The starting design is a 124-residue nanobody set against a largely helical surface of a MerR family DNA-binding transcriptional regulator from unclassified Bacillota. All structures and binding effects here come from a model, and none is an experimental finding.

Target sequence, possibly one domain of the protein: MRLHGPDEPVYTIGVAARLLGVNPQTLRQIEREGLLEPARTEANMRLYSQNDLMLLQRICFLVREEGVNLAGVKMILQIESKHGNTTIRYREVTQRVSRGARPDEGNGNS

Starting nanobody: EVQLVESGGGVVQPGGSLRLSCAASGFTISDYPMYWYRQAAGIERELIASILLGGVPLYADSVKGRFTISRDNSENTMYLQMNSLRAEDTGLYYCVKLDNDPKLIDLPNMKFHWGQGTLVTVSS

In silico complex, binder last:
């Protein structure tokens, strides 16, 4: 199968969200927070690459499973871009520093 | 009830191969993104491979060209074929399922289900 290179932006926001199993608004939130800026077409449509999809998955993991708030995720990603993502331990991040005042609606979204 | 049971871990020499399996129950494996994570002692869990909806595989740079993720929908089982194993591949390997609830609006509403893990040791 002929595929684009891993940095080639080819997935629209709808396709990327479907592949990842998330709402497209999640991807828009990640962009608004400055965590990932997708490429844009001339018509201003977002396009994601394979590497973007991998980064989106890592962002979701850090927020959900490690309890890192979005500022912490941004810091981790900046450190990884400077030093490579396998050479740095993030022990302070894994201590669950999120203090968001988010209301929890419980299990209403079954 | 969602259950993920990993198997196939073991001790192998550098350059060897292993095939990990993740038997899923309580859901249809092809309806959800699925992942392999690993955790070496003293290190955070690392996403190494995923198989997205539609069967699209993605790999971390650390395993590209050596590992292959796949699934068998008739057996409801995901696989990780690991070739050219290195000492740094040693760790506990987890099968992970993402809930893709269509009502998820933001990151706090995402949920992951984790298996118990299968240990891979690469040593001479």
């Amino acid at each position: 199968m002929r595929l684009h290179g891993p940095d080639e932006p080819v997935y629209t926001i709808g396709v990327a969200a479907r592949l990842l199993g998330v709402n497209p608004q999640t991807l828009r939130q990640i962009e608004r927070e400055g965590l990932l800026e997708p490429a844009r077409t001339e018509a201003n449509m977002r396009l994601y690459s394979q590497n973007d999809l991998m980064l989106l998955q890592r962002i979701c993991f850090l927020v959900r499973e490690e309890g890192v708030n979005l500022a912490g995720v941004k810091m981790i990603l900046q450190i990884e871009s400077k030093h490579g993502n396998t050479t740095i331990r993030y022990r302070e991040v894994t201590q669950r520093v999120s203090r968001g005042a988010r209301p929890d609606e419980g299990n209403g979204n079954s | 009830e969602v259950q993920l049971v990993e198997s196939g871990g073991g001790v192998v020499q550098p350059g060897g191969s292993l095939r990990l399996s993740c038997a899923a129950s309580g859901f249809t494996i092809s309806d959800y993104p699925m992942y392999w994570y690993r955790q070496a002692a003293g290190i955070e869990r690392e996403l190494i491979a995923s198989i997205l909806l539609g069967g699209v595989p993605l790999y971390a740079d650390s395993v590209k060209g050596r590992f292959t993720i796949s699934r068998d929908n008739s057996e409801n089982t995901m696989y990780l074929q690991m070739n050219s194993l290195r000492a740094e591949d040693t760790g506990l390997y987890y099968c992970v399922k993402l809930d893709n609830d269509p009502k998820l609006i933001d990151l706090p509403n995402m949920k992951f289900h984790w298996g118990q893990g299968t240990l891979v040791t690469v040593s001479s």

Numbering is sequential along each chain, with no antibody scheme. In the binder's CDR2, L52 lies against target L19 and L20, L58 covers target Q50, L53 and M54, and S50 hydrogen-bonds to target Q57. In CDR3, L107, M110 and F112 gather around the target helix carrying C60, V63, R64 and E65. The framework also takes part: Y37, R45 and W114 surround target F61, while E44 and R45 form salt bridges with target R58 and E66, respectively. Every swap below is in the binder and is judged against the best design so far.

## Mutant 1: L52->M

L52->M replaces the CDR2 leucine resting on target L19 and L20. Predicted binding is about the same, so leucine stays. Methionine keeps the contact with target L19 but loses L20, suggesting that a flexible hydrophobic chain of similar size is an adequate substitute.

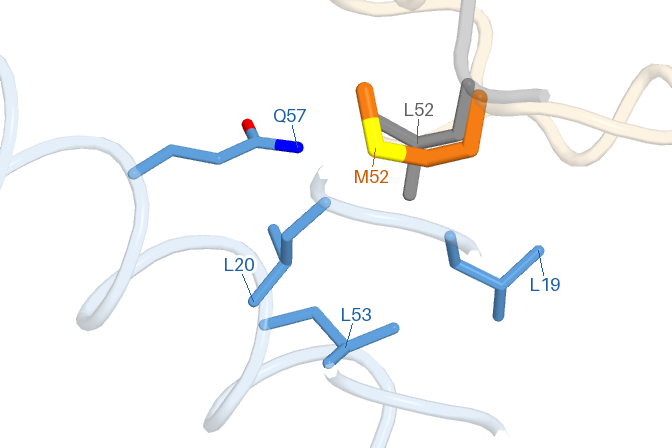
L52->M beside target L19, L20, L53 and Q57, with the old side chain gray, the new one orange and target residues blue. Here and below, any dashes link polar atoms that lie close in one sampled model; some don't hold up in repeat predictions, and the text doesn't count them.

## Mutant 2: N100->Q

N100->Q lengthens a CDR3 amide that only grazes target G21. The swap is predicted to be tolerated, without gain, and is not kept. Glutamine finds no stable partner on the target, and there was probably little contact to lose.

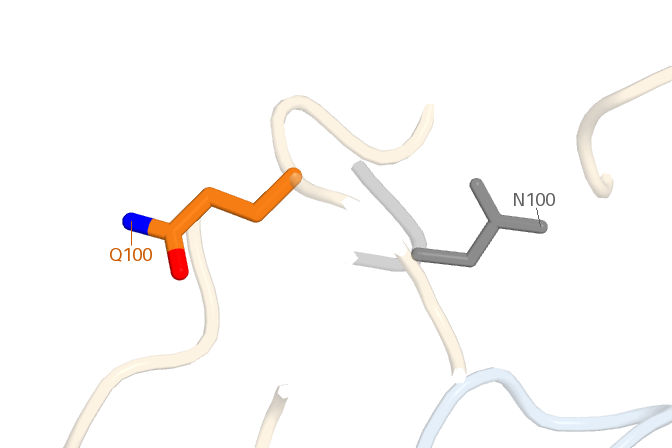
N100->Q, with the old binder overlaid on the new pose and no target residue near enough to draw.

## Mutant 3: F112->R

In CDR3, F112 lies against target R64 and E65, and F112->R trades its ring for a positive charge. Computed binding goes down, and phenylalanine remains. The model cannot place this mutant reliably. Arginine could in principle pair with target E65, but the lost ring packing and possible repulsion from target R64 may matter more.

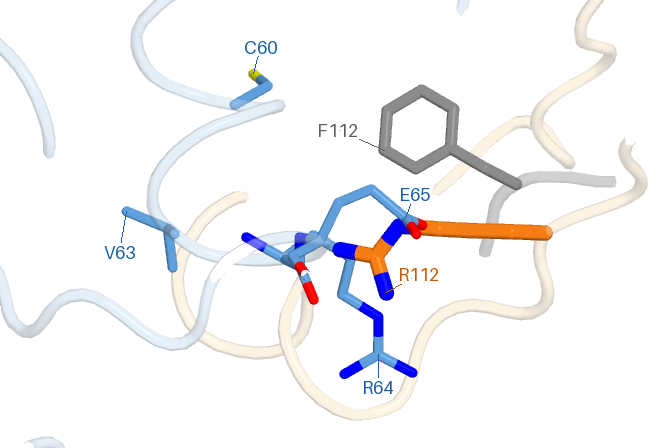
F112->R overlaid on the earlier pose, with target C60, V63, R64 and E65.

## Mutant 4: I105->H

I105->H puts a polar ring where a CDR3 isoleucine brushes target N23, Q25 and T26. The mutant comes out level in the prediction and is set aside. Histidine makes no persistent target contact, which suggests that this design depends little on the side chain here.

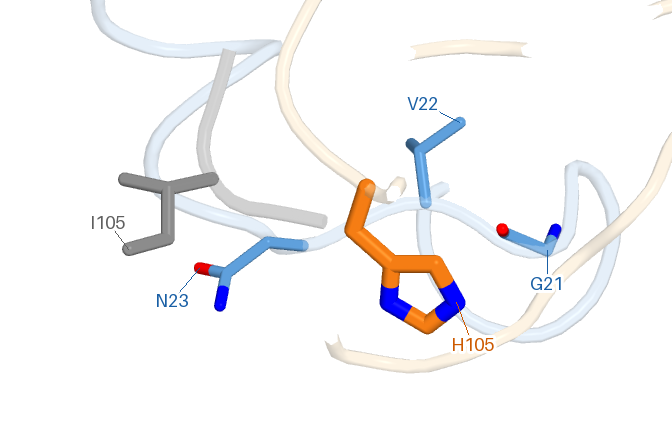
I105->H near target G21, V22 and N23, with the old binder overlaid on the new pose.

## Mutant 5: L104->V

L104->V shortens a CDR3 side chain in faint contact with target N23. Computed binding holds steady, and leucine is retained. Valine also just reaches target N23. Binder I105 now packs against that residue, while binder M110 loses its packing with target R64, so the shifts may offset each other.

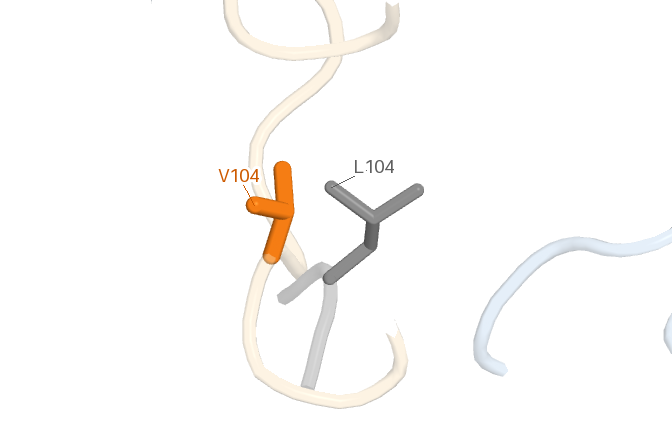
L104->V, with no target residue close enough to show.

## Mutant 6: Y59->F

Y59->F removes the hydroxyl from a CDR2 tyrosine that skims target M54. By the model, the mutant is about as likely to bind, so tyrosine stays. Phenylalanine makes the same marginal contact, and the hydroxyl seems dispensable. A new hydrogen bond from binder N100 to the backbone of target G21 brings no evident benefit.

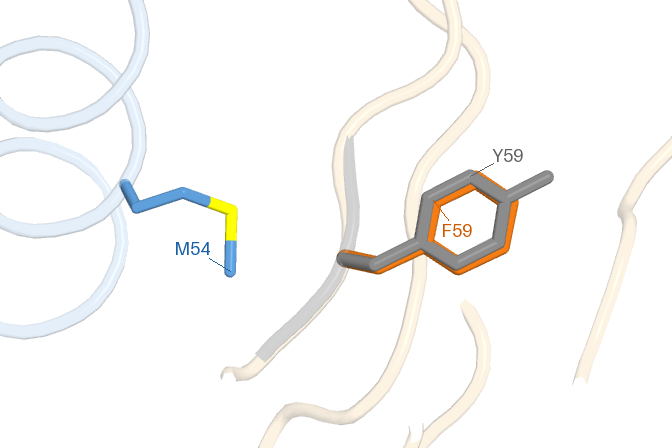
Y59->F next to target M54.

## Mutant 7: P33->W

P33 in CDR1 sits against target L20, and P33->W introduces a much larger side chain there. Predicted binding is weaker, and the swap is dropped. No dependable pose emerges. The indole may crowd a spot that suits the compact proline, or the loop may need proline's restraint on its backbone.

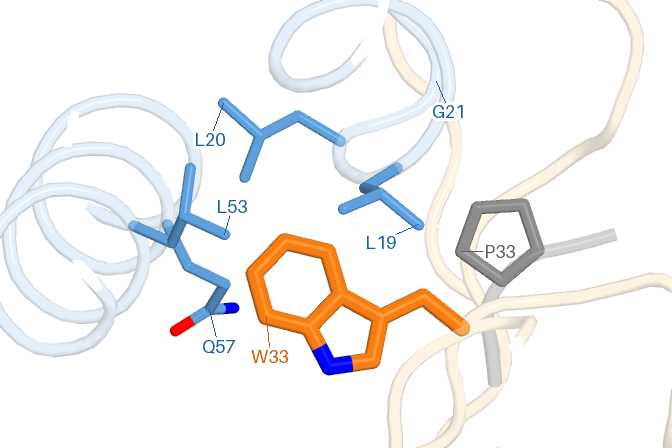
P33->W with target L19, L20, G21, L53 and Q57.

## Mutant 8: L107->M

L107->M alters the CDR3 leucine nestled among target T26, I30, C60 and V63. The prediction is essentially unchanged, leaving leucine in place. Methionine keeps these contacts except the one with C60, and binder K111 now sits near the likewise positive target R64. This mostly nonpolar patch appears to accept either hydrophobic chain.

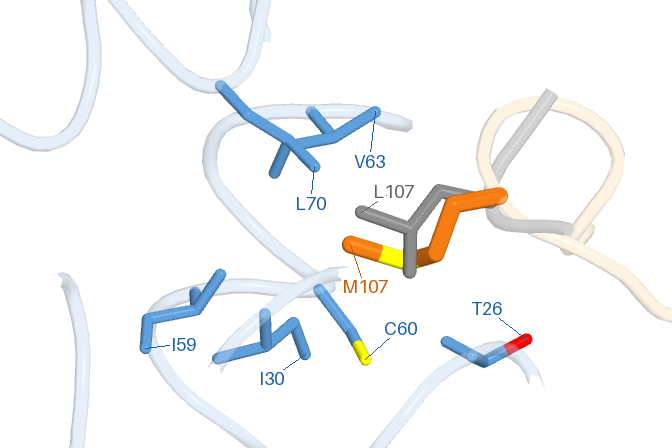
L107->M among target T26, I30, I59, C60, V63 and L70.

## Mutant 9: K111->R

K111->R exchanges one positive side chain for another in CDR3, where lysine lightly touches target R64 and N107. The mutant comes out ahead in the prediction and becomes the best design so far. Arginine lies close to target R64, a pairing of like charges that would ordinarily repel. The contacts do not explain the gain.

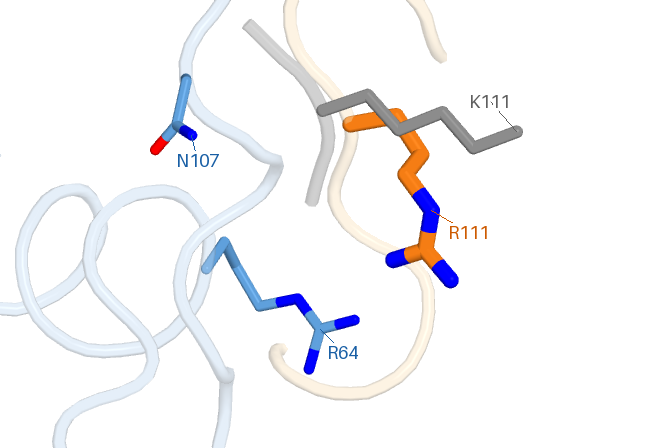
K111->R with target R64 and N107.

## Mutant 10: L104->H

On the design now carrying R111, L104->H replaces the leucine at the fringe of target N23. This swap is predicted to be tolerated but offers no advantage and is not adopted. Histidine meets target N23 just as lightly. As with valine, the side chain is probably too peripheral in this loop arrangement to matter much.

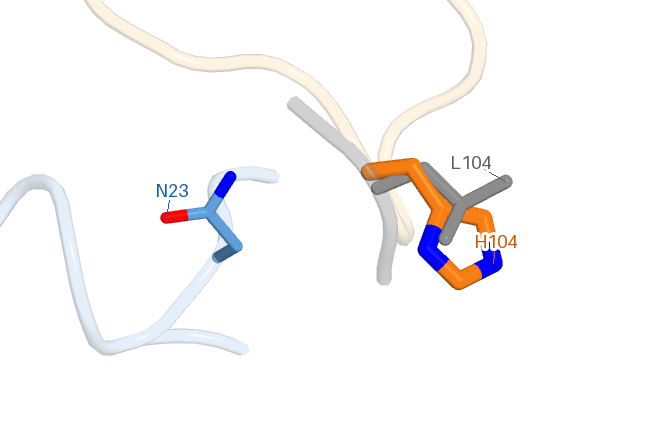
L104->H beside target N23.

## Mutant 11: Y59->V

Y59->V takes away the whole aromatic ring that grazes target M54. Predicted binding hardly moves, and tyrosine is kept. Valine still brushes target M54, while binder L52 loses its packing with target L20. Together with the phenylalanine mutant, this suggests that position 59 needs neither hydroxyl nor ring.

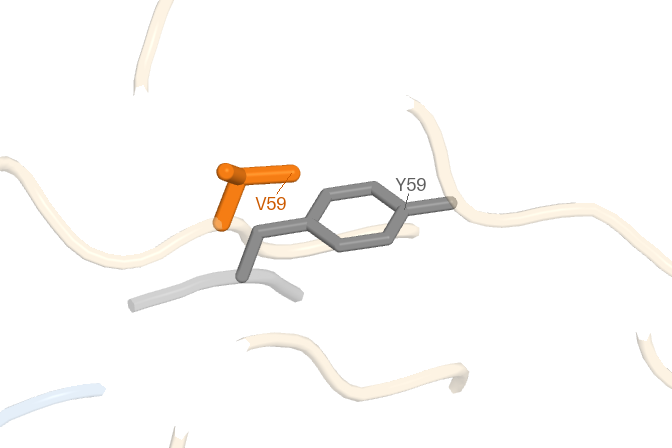
Y59->V, with no target residue within drawing distance.

## Mutant 12: L52->Y

L52->Y brings a large ring with a polar tip to the position contacting target L19 and L20. Computed binding goes down sharply, so leucine stays. The model settles on no trustworthy pose. Since methionine is tolerated, the likely difficulty is fitting a broad, rigid ring against the target's leucines.

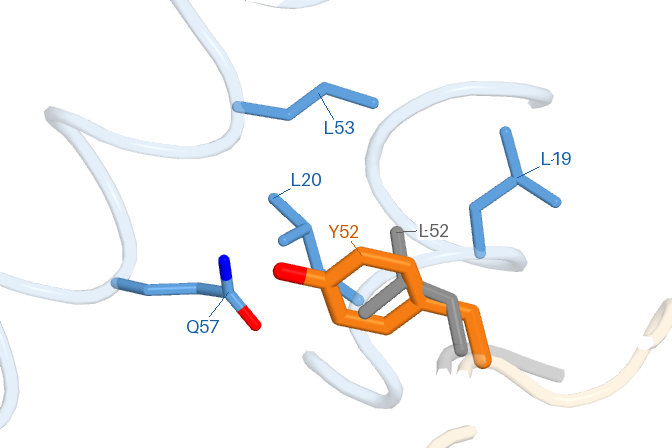
L52->Y overlaid on the earlier pose, with target L19, L20, L53 and Q57.

## Mutant 13: K103->R

K103->R preserves the charge of a CDR3 lysine lying near the positive target R18. The two designs finish about even in the prediction, and lysine remains. Arginine has no lasting target contact, so any relief from repulsion seems too small to register.

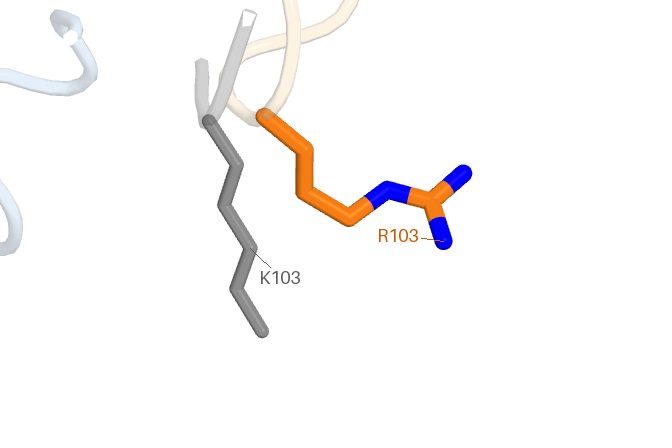
K103->R, with no target residue near enough to appear.

## Mutant 14: P102->G

P102->G removes a CDR3 proline that rests on target G21 and shares a backbone hydrogen bond with target V22. Predicted binding is much stronger, and G102 joins R111 in the best design so far.

Glycine itself has no steady contact with the target. Instead, binder L104 now packs against target G21 and V22 and gains a backbone hydrogen bond with target N23, while binder L53 loses its backbone bond to target L19. Glycine allows backbone angles that proline forbids, which plausibly lets the loop settle with a different residue against the target.

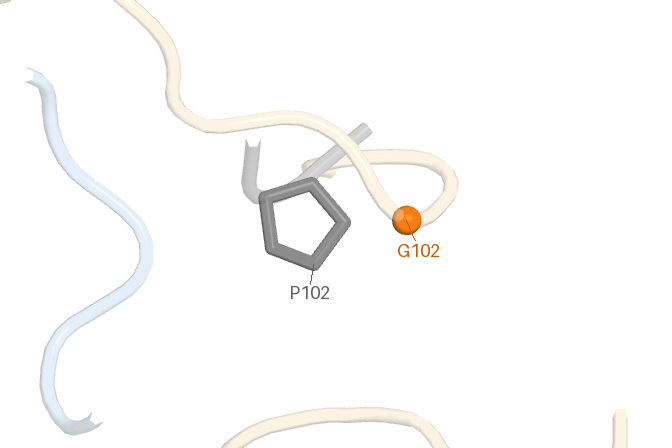
P102->G, with the old binder overlaid on the new pose and no target residue close enough to draw.

## Mutant 15: L52->R

In the updated design, binder L52 leans on target L19, and L52->R places a long, charged chain there. The swap is predicted to be severely damaging and is discarded. With no reliable pose the reason is uncertain, but burying a charge against leucines would cost hydration without supplying a partner.

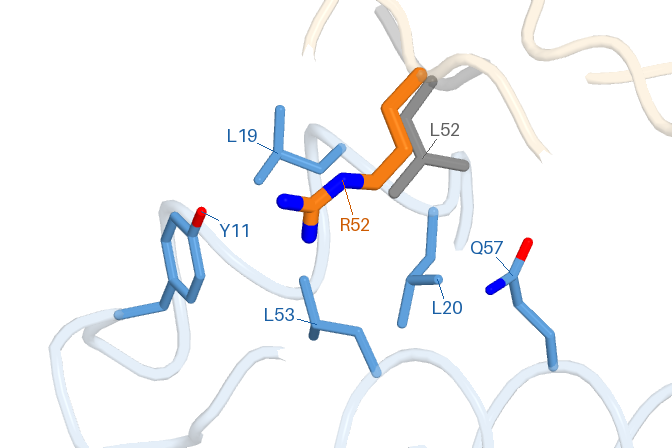
L52->R overlaid on the earlier pose, with target Y11, L19, L20, L53 and Q57.

## Mutant 16: L52->I

L52->I keeps the size of the leucine contacting target L19 but moves its branch nearer the backbone. By the model, this mutant is more likely to bind, and I52 is carried forward with G102 and R111. Isoleucine reaches both target L19 and L20, and binder L53 regains its backbone hydrogen bond with target L19. The altered branching may fit the leucine pair more closely and steady the adjacent backbone.

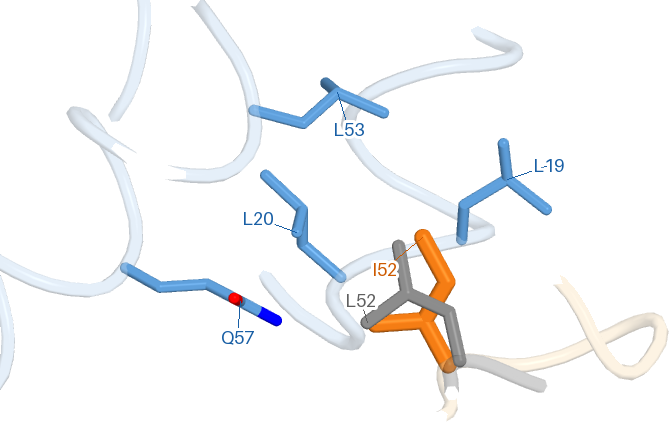
L52->I with target L19, L20, L53 and Q57.

## Mutant 17: L98->N

L98->N substitutes a polar amide for the CDR3 leucine lying on target G21. The mutant comes out far behind in the prediction, and leucine is retained. Asparagine hydrogen-bonds to the backbone of target L20, but target G21 loses both its packing with binder L104 and its backbone bond with binder I105. Leucine probably supports the loop's fit here in a way the new hydrogen bond cannot replace.

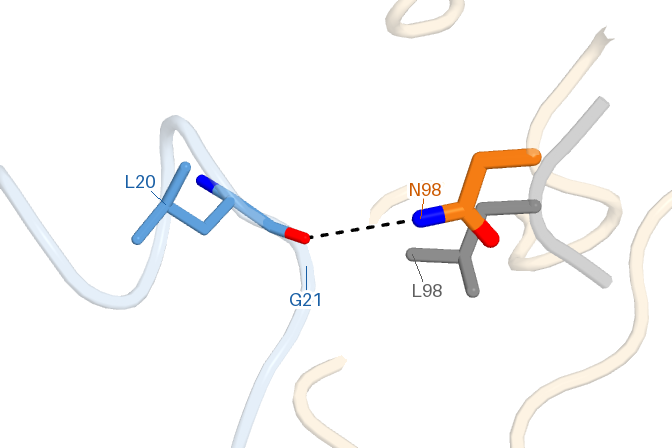
L98->N beside target L20 and G21.

## The final design

The best design overall carries L52->I/P102->G/K111->R. Its predicted binding is much stronger than that of the start, and its interface is modelled with moderate confidence.

Final sequence: EVQLVESGGGVVQPGGSLRLSCAASGFTISDYPMYWYRQAAGIERELIASIILGGVPLYADSVKGRFTISRDNSENTMYLQMNSLRAEDTGLYYCVKLDNDGKLIDLPNMRFHWGQGTLVTVSS

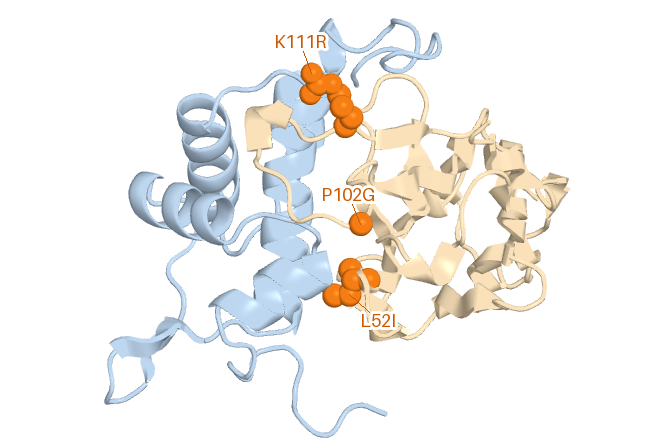
The final complex, with the target pale blue, the binder pale orange and side chains that differ from the start as orange spheres.

## What this target wants from a binder

Around target L19, L20 and G21, the predictions favor compact nonpolar side chains. At binder position 52, isoleucine does best, leucine and methionine are comparable, and tyrosine or arginine is heavily penalized. Leucine is strongly preferred to asparagine at 98, and proline does better than tryptophan at 33. Glycine is favored over proline at 102, apparently because it lets binder L104 and the neighboring backbone lie along target G21 to N23.

Along the target helix from C60 to E65, the predictions favor hydrophobic packing, with leucine or methionine at binder position 107 and phenylalanine over arginine at 112. Arginine is preferred to lysine at 111 for no clear structural reason. Other modelled contacts are untested by swaps: binder M110 on target V22, C60 and R64; binder Y37, R45 and W114 around target F61; and binder Y35, L47, S50 and L58 along target Q50 to Q57.

The swaps at binder positions 59, 100, 103, 104 and 105 make little predicted difference, although all precede G102, and 104 and 105 engage the target more closely in the final design. The predictions chiefly argue against adding bulk, charge or polarity at the binder's existing nonpolar contacts, even when the change offers a new hydrogen bond.